# Fitting a minibinder to a helical surface of RuvC

Alanine, valine and leucine have no side-chain groups for hydrogen bonding, so a binder must recognize a surface rich in them through shape, exposed backbone and nearby polar residues. That was the problem posed by a mostly helical site on the Holliday junction resolvase RuvC from Alphaproteobacteria. All structures and outcomes here came from computation, and none was measured in an assay.

Target sequence: MRTTISPRRGLVIAIHPTSRGFGWVLFEAPGAIATWGVVDVSNYKEDKNRRALARIGKLLERYSPSVLILEDFEHKPARRGARIKRLCRAMLRLAAHRGIEVRVYPRAAVNACFRSVGAKTRHEIAQAVALHVDALRHMLPARRRLWDPEHPRMGLFQAAALAITYYTLAGAEEPP

Starting binder: MSFFEFDNEFQKRFAATFKDLEALEKHREKLKEYIEENPGSLFGKIFENALKKLEKVIEAFKKKNQ

Co-folded model of the target and the binder:
């Protein structure tokens, strides 16, 4: 049992790499986002991982989260491109060097959380996040853009969904 | 292979994540807190659904310890 030391909430950061960069969300509690962002490094086709990792390192240094949440990139049947797997491995190393705990969740775990409330597709999950987290509401991409690929901001909502999955499945850590 | 075989994703994750009954009961109390802090919200509903599955895991643990 922990002693009588006053409770302190740790910050939880979730990061979701995408083809264009990554989305990230910093949570203080399940209903409380401290900040968030979308990073686009698509203009650096040969240096995407280096650029993304530099930005991630600055986030980890600035906010010092106690937990980093990622989608499980090594679990079967993971179908990630080699570049994204390399970025995720580098993020694990960076978190380990900083003493930041990492939790990973497969797509199935995230889907189970949101299917329980009727959100089945990627966009429906993003809608569910936007409805609950007012800070992200204005970032929800326009639906049904026939001429566009998936919006870069979808990584933001994937990161938020990962964080909620963490709180649902394993977020009961005692404060230091 | 495990004494705690579940076909539900929440139940499987809970059984794999928490090592003993005390840890499971701690998380149950956390989910209750999250639900109270998020009344009527979609995320609160996610936590409610997860809590129902967690109770089944706790029940199974208690039966095995009899």
């Amino acid at each position: 049992m922990r002693t009588t030391i006053s409770p302190r909430r740790g910050l939880v950061i979730a990061i979701h790499p995408t083809s264009r960069g990554f989305g990230w969300v910093l949570f203080e509690a399940p209903g409380a986002i401290a900040t968030w962002g979308v990073v686009d490094v698509s203009n650096y086709k040969e240096d995407k991982n280096r650029r993304a990792l530099a930005r991630i390192g600055k986030l980890l240094e600035r906010y010092s989260p106690s937990v980093l949440i990622l989608e499980d990139f090594e679990h079967k049947p993971a179908r990630r491109g080699a570049r994204i797997k390399r970025l995720c491995r580098a993020m694990l190393r960076l978190a380990a060097h900083r003493g930041i705990e990492v939790r990973v969740y497969p797509r199935a775990a995230v889907n189970a959380c949101f299917r329980s409330v009727g959100a089945k597709t990627r966009h429906e999950i993003a809608q569910a996040v936007a409805l609950h987290v007012d800070a992200l509401r204005h970032m929800l991409p326009a639906r049904r853009r026939l001429w566009d690929p998936e919006h870069p901001r979808m990584g933001l909502f994937q990161a938020a969904a990962l964080a909620i999955t963490y709180y649902t499945l394993a977020g009961a850590e005692e404060p230091p | 292979m495990s004494f705690f075989e579940f076909d539900n994703e929440f139940q499987k994750r809970f059984a794999a994540t928490f090592k003993d009954l005390e840890a499971l009961e701690k998380h149950r109390e956390k989910l209750k807190e999250y639900i109270e802090e998020n009344p009527g919200s979609l995320f609160g509903k996610i936590f409610e659904n997860a809590l129902k599955k967690l109770e089944k895991v706790i029940e199974a643990f208690k039966k095995k310890n009899q």

Each step made replacements in the template, the best design up to that point, and was compared with it. Residues belong to the binder unless labelled as the target's.

## The central patch and its rim

Step 1 was R13T/K45A. R13, in the first helix, lay against target L169, while K45, in the third, only grazed target V117. The result was a large predicted loss. T13 still reached target L169, but E37 lost its salt bridge to target R9 and several aromatic contacts changed, suggesting effects beyond the replaced positions.

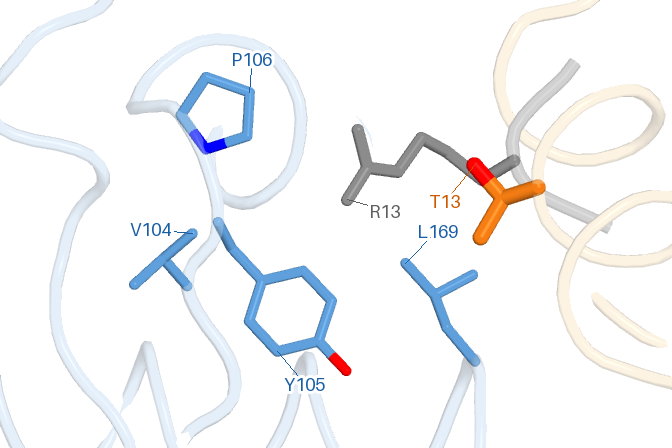
R13T near target V104, Y105, P106 and L169, with the old side chain gray, the new one orange and target residues blue. Dashes in these pictures mark polar contacts in a single prediction; the text counts only contacts that most of the models share.

Step 2 tried K30R/L42V. K30, in the second helix, just brushed target A172, and L42, in the third, rested on target V117 and A128. The pair was predicted to be beneficial and entered the template. R30 hydrogen-bonded to the backbone of target A170 and leaned on target G171, while V42 kept leucine's partners and the E37 salt bridge disappeared. Arginine's reach to the backbone may have helped, though neither replacement was tested alone.

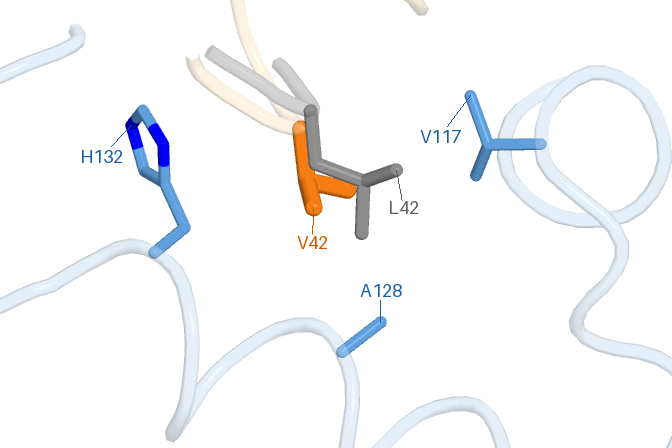
L42V beside target V117, A128 and H132.

Step 3, F10Y/F43Y, added a hydroxyl to each ring. F10 had covered target A112, C113 and L169, and F43 had nestled among target F114, V129, H132, V133 and I164. By the model, the variant was far less likely to bind. It could not be placed reliably, perhaps because burying a hydroxyl among mostly nonpolar neighbors is costly.

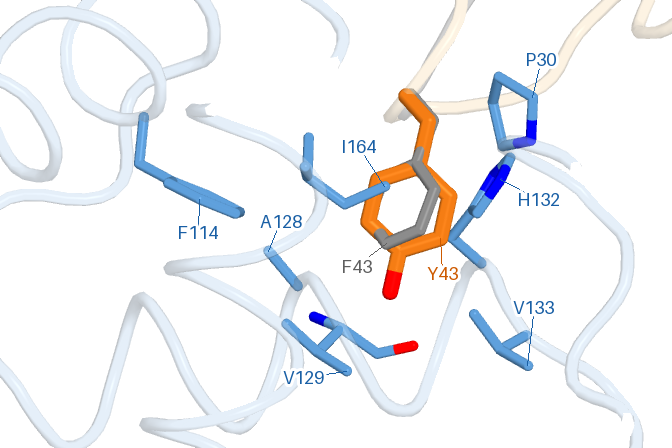
F43Y overlaid on the template's pose, amid target F114, V129, H132, V133 and I164.

In step 4, K26E/F47H replaced a lysine that skimmed target E173 and a ring seated against target P30, Y167 and T168. A predicted loss followed. The binder sat differently, with H47 hydrogen-bonding to target D72 and touching target V104, and E26 finding no lasting partner. The more polar histidine may have suited the original patch poorly.

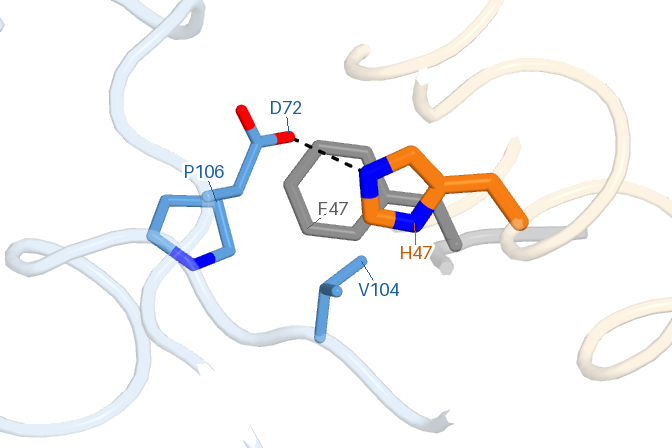
F47H near target D72, V104 and P106, with the old binder overlaid on the new pose.

Step 5 made R30H/N49S. R30 had hydrogen-bonded to the backbone of target A170, and N49 to both backbone and side chain of target S116. This was predicted to be strongly deleterious. H30 touched target A172 and S49 hardly reached target S116, so the shorter side chains probably could not span the gaps for those bonds.

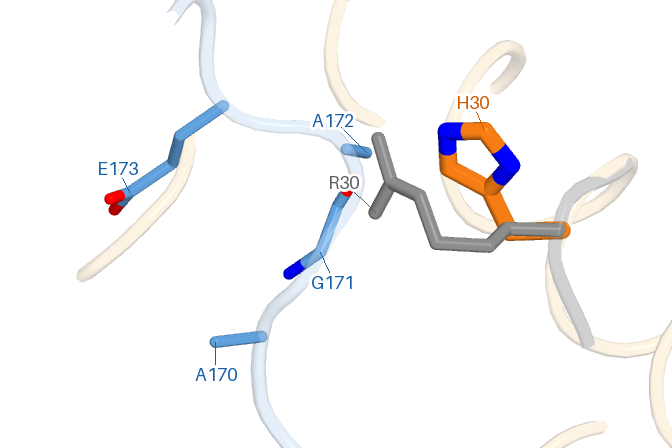
R30H beside target A170, G171, A172 and E173.

## The first helix and its adjoining loop

Step 6 tested F18I alone, at a loop position resting on target A170. The predicted loss was large. With no dependable placement, contacts could not explain it, although branched isoleucine is plausibly a poor substitute for a flat ring.

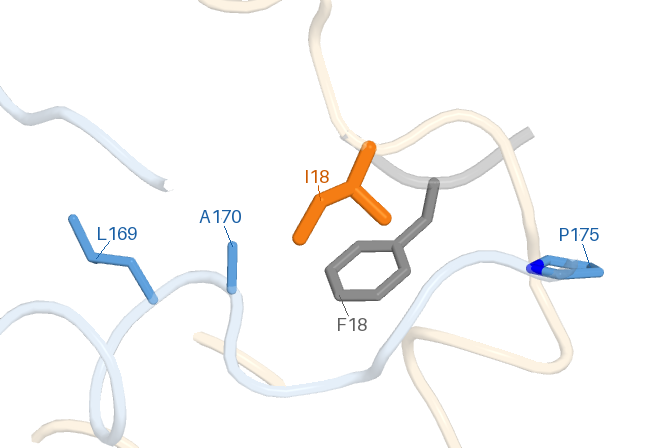
F18I near target L169, A170 and P175.

Step 7 combined F14P/V42L. F14 had pressed against target L169, and V42 against target V117 and A128. Binding became far less likely, by the model, and no trustworthy arrangement emerged. Proline was the likelier culprit, since it disrupts helices and the starting binder had accommodated L42.

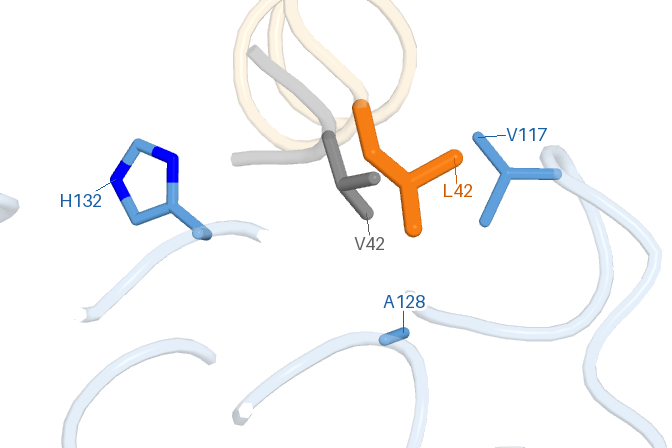
V42L beside target V117, A128 and H132.

In step 8, E9R/T17S reversed the charge of a residue lying on target A109 and A112, and trimmed one that lightly touched target L169 and P175. It brought a large predicted loss. The binder's position was uncertain, leaving the cause unresolved.

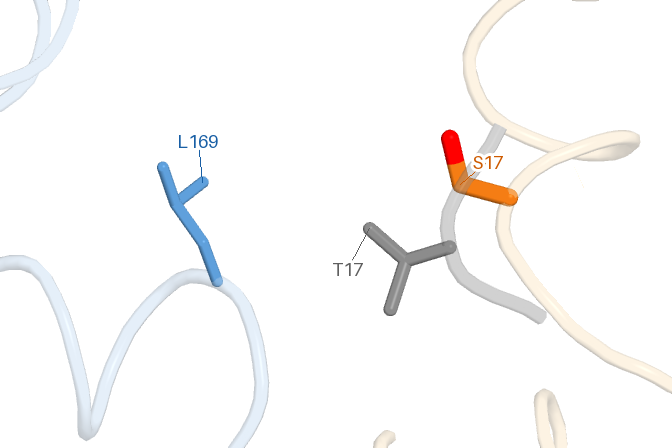
T17S overlaid on the template's pose, near target L169.

Step 9, F18M/G44N, changed the ring on target A170 and a glycine with no persistent target contact. These replacements were predicted to be highly deleterious, and the complex was poorly defined. As in step 6, removing the ring may have mattered, but a side chain at position 44 could also have crowded the binder's fold.

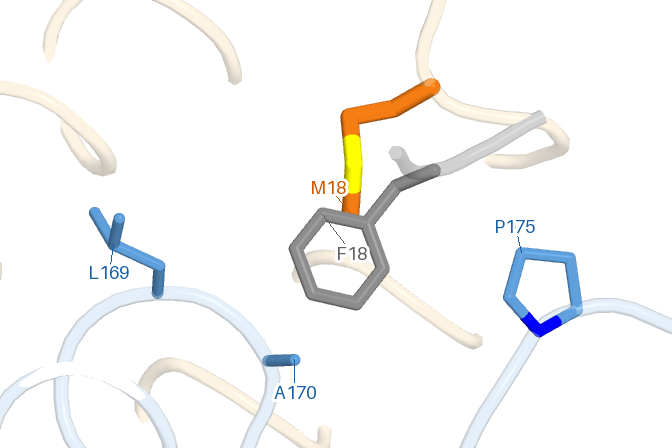
F18M overlaid on the template's pose, near target L169, A170 and P175.

Step 10 introduced F10M/K26I. F10 had spanned target A112, C113 and L169, whereas K26 scarcely met target E173. The model made this variant much less likely to bind. The binder shifted, neither new residue held a target contact, and F43 left target V133. Flexible methionine may have failed to seat the helix as the ring did.

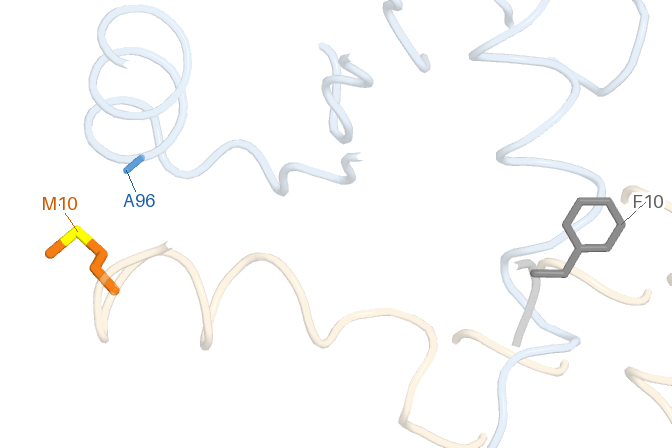
F10M near target A96, with the old binder overlaid on the new pose.

## The second helix against target Y167 and T168

Step 11 was Y34R, at a ring lying against target P30 and Y167. A large predicted loss resulted, without a reliable placement. This patch probably favored a broad aromatic face over a flexible, charged chain.

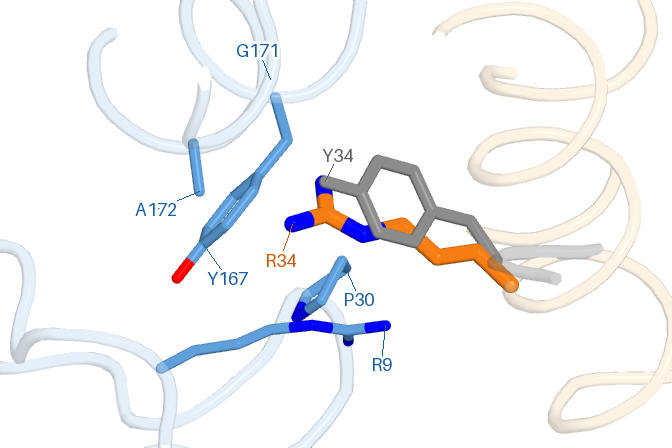
Y34R overlaid on the template's pose, near target R9, P30, Y167, G171 and A172.

Step 12, L31A/F43L, shortened both the leucine on target T168 and the side chain amid target F114, V129, V133 and I164. The pair was predicted to be strongly deleterious. No convincing complex formed in the model, possibly because the smaller residues left nonpolar space unfilled.

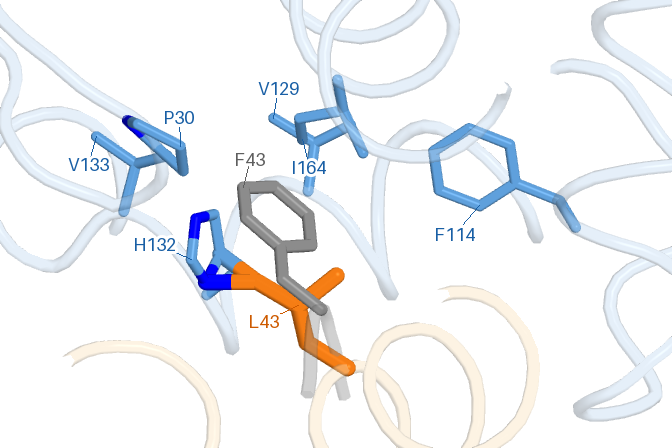
F43L among target P30, F114, V129, H132, V133 and I164.

In step 13, H27W/G44L enlarged two residues. H27 had hydrogen-bonded to the backbone of target T168 and touched target A170, while G44 had no regular target partner. The variant was far less likely to bind, by the model. Its placement was doubtful, and either added bulk or loss of histidine's bond could have been responsible.

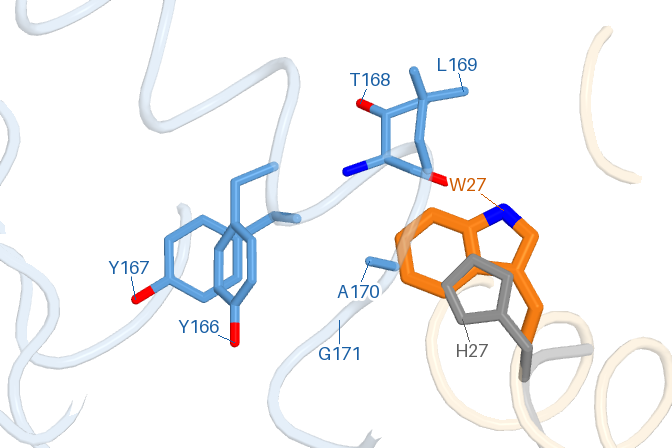
H27W overlaid on the template's pose, beside target Y166 through G171.

## The outer positions and the core they surround

Step 14 made R13Q alone, where arginine by then contacted target P106, A109 and L169. This gave a predicted gain and was carried forward. Q13 kept target A109 and L169, while E9 newly reached target A108, T17 target A170, and F18 target L169. Glutamine may have let the helix settle closer. Threonine in step 1 was also smaller and neutral, but it suits helices less well and came with another replacement.

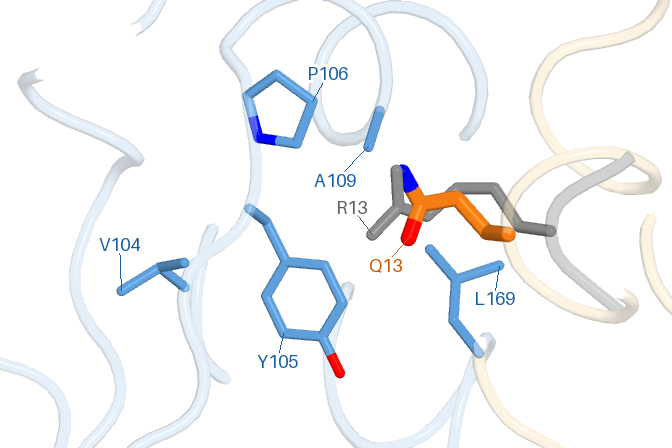
R13Q near target V104, Y105, P106, A109 and L169.

Step 15 tried Y34W/S41T. Y34 had rested on target P30 and Y167, and S41, in a loop, had hydrogen-bonded to target H132. The outcome was a predicted loss. Both new residues kept those partners and W34 added target G171, but R30 lost its bond to the target backbone and N38 left target H132. The larger ring may have displaced R30.

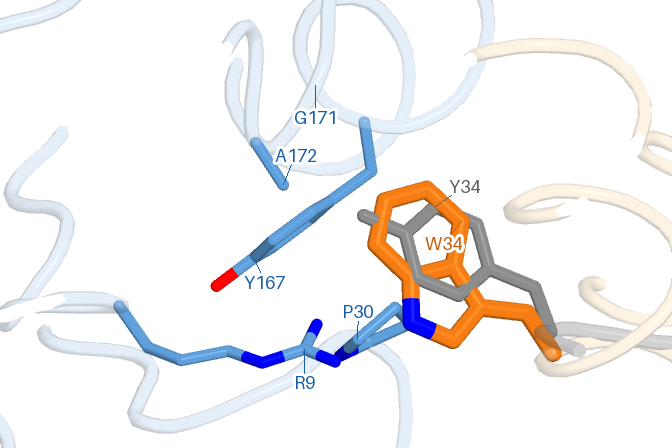
Y34W near target R9, P30, Y167, G171 and A172.

Step 16, F6D/E33R, changed residues in the first and second helices that had no consistent target contact. The variant was more likely to bind, by the model, and became the template. D6 touched target A112 and formed a salt bridge with target R115, and R33 formed one with target E174. These complementary charges plausibly outweighed the loss of N49's hydrogen bonds to target S116, though their separate contributions were unknown.

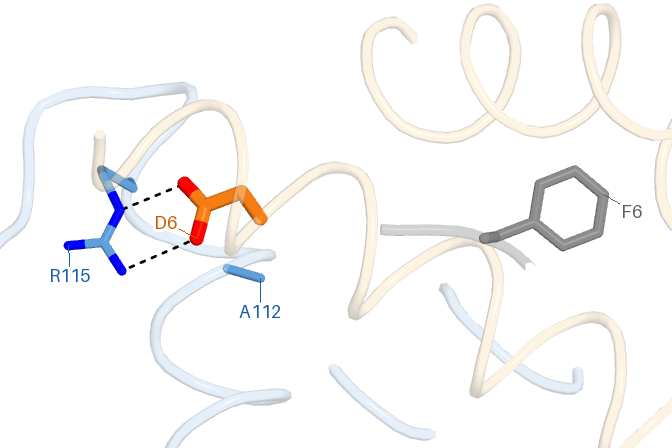
F6D beside target A112 and R115, with the old binder overlaid on the new pose.

Step 17 was F14M/F43L. F14 had lain on target L169, and F43 among target F114, V129, V133 and I164. The predicted loss was large. M14 retained its partner, but L43 instead met target P30 and H132, and contacts along the first helix rearranged. As in step 12, leucine may have been too small to replace the ring.

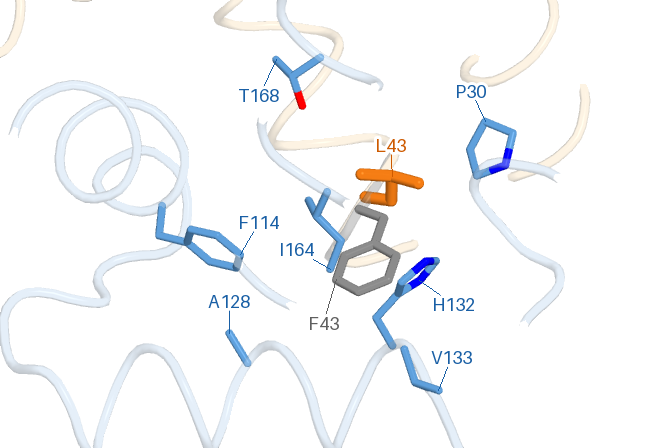
F43L near target P30, F114, H132, V133 and I164.

## The whole interface

The best design came from step 16. It carried F6D/R13Q/K30R/E33R/L42V, had a confidently modelled interface, and represented a large predicted gain over the start.

Final binder: MSFFEDDNEFQKQFAATFKDLEALEKHRERLKRYIEENPGSVFGKIFENALKKLEKVIEAFKKKNQ

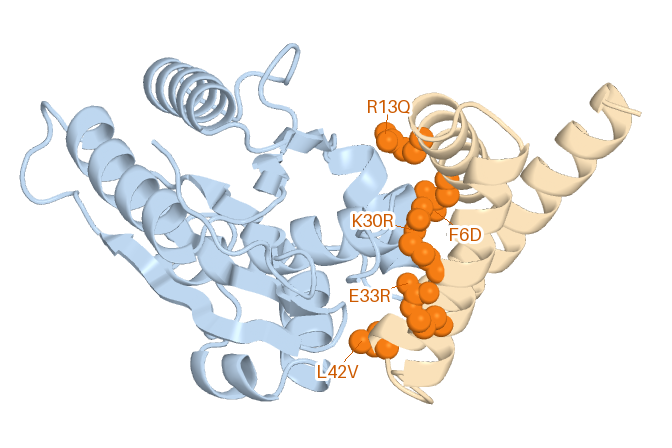
The final complex, with the target pale blue, the binder pale orange and side chains that differ from the start as orange spheres.

The predictions favored an aromatic core: F10 and F14 on target L169, F18 by target A170, Y34 and F47 on target P30 and Y167, and F43 against target F114 and its neighbors. The evidence was most direct for F18 and Y34, which were each replaced alone. Aliphatic L31, V42 and I46 completed the modelled packing.

Around that core, the favored design had H27 and R30 bonding to the target backbone, glutamine at position 13, and D6 and R33 opposite target R115 and E174. The predictions argued against shrinking the core rings or making them more polar, shortening residues that reached the target backbone, putting proline in a helix, and enlarging G44, although most of these warnings came from paired replacements.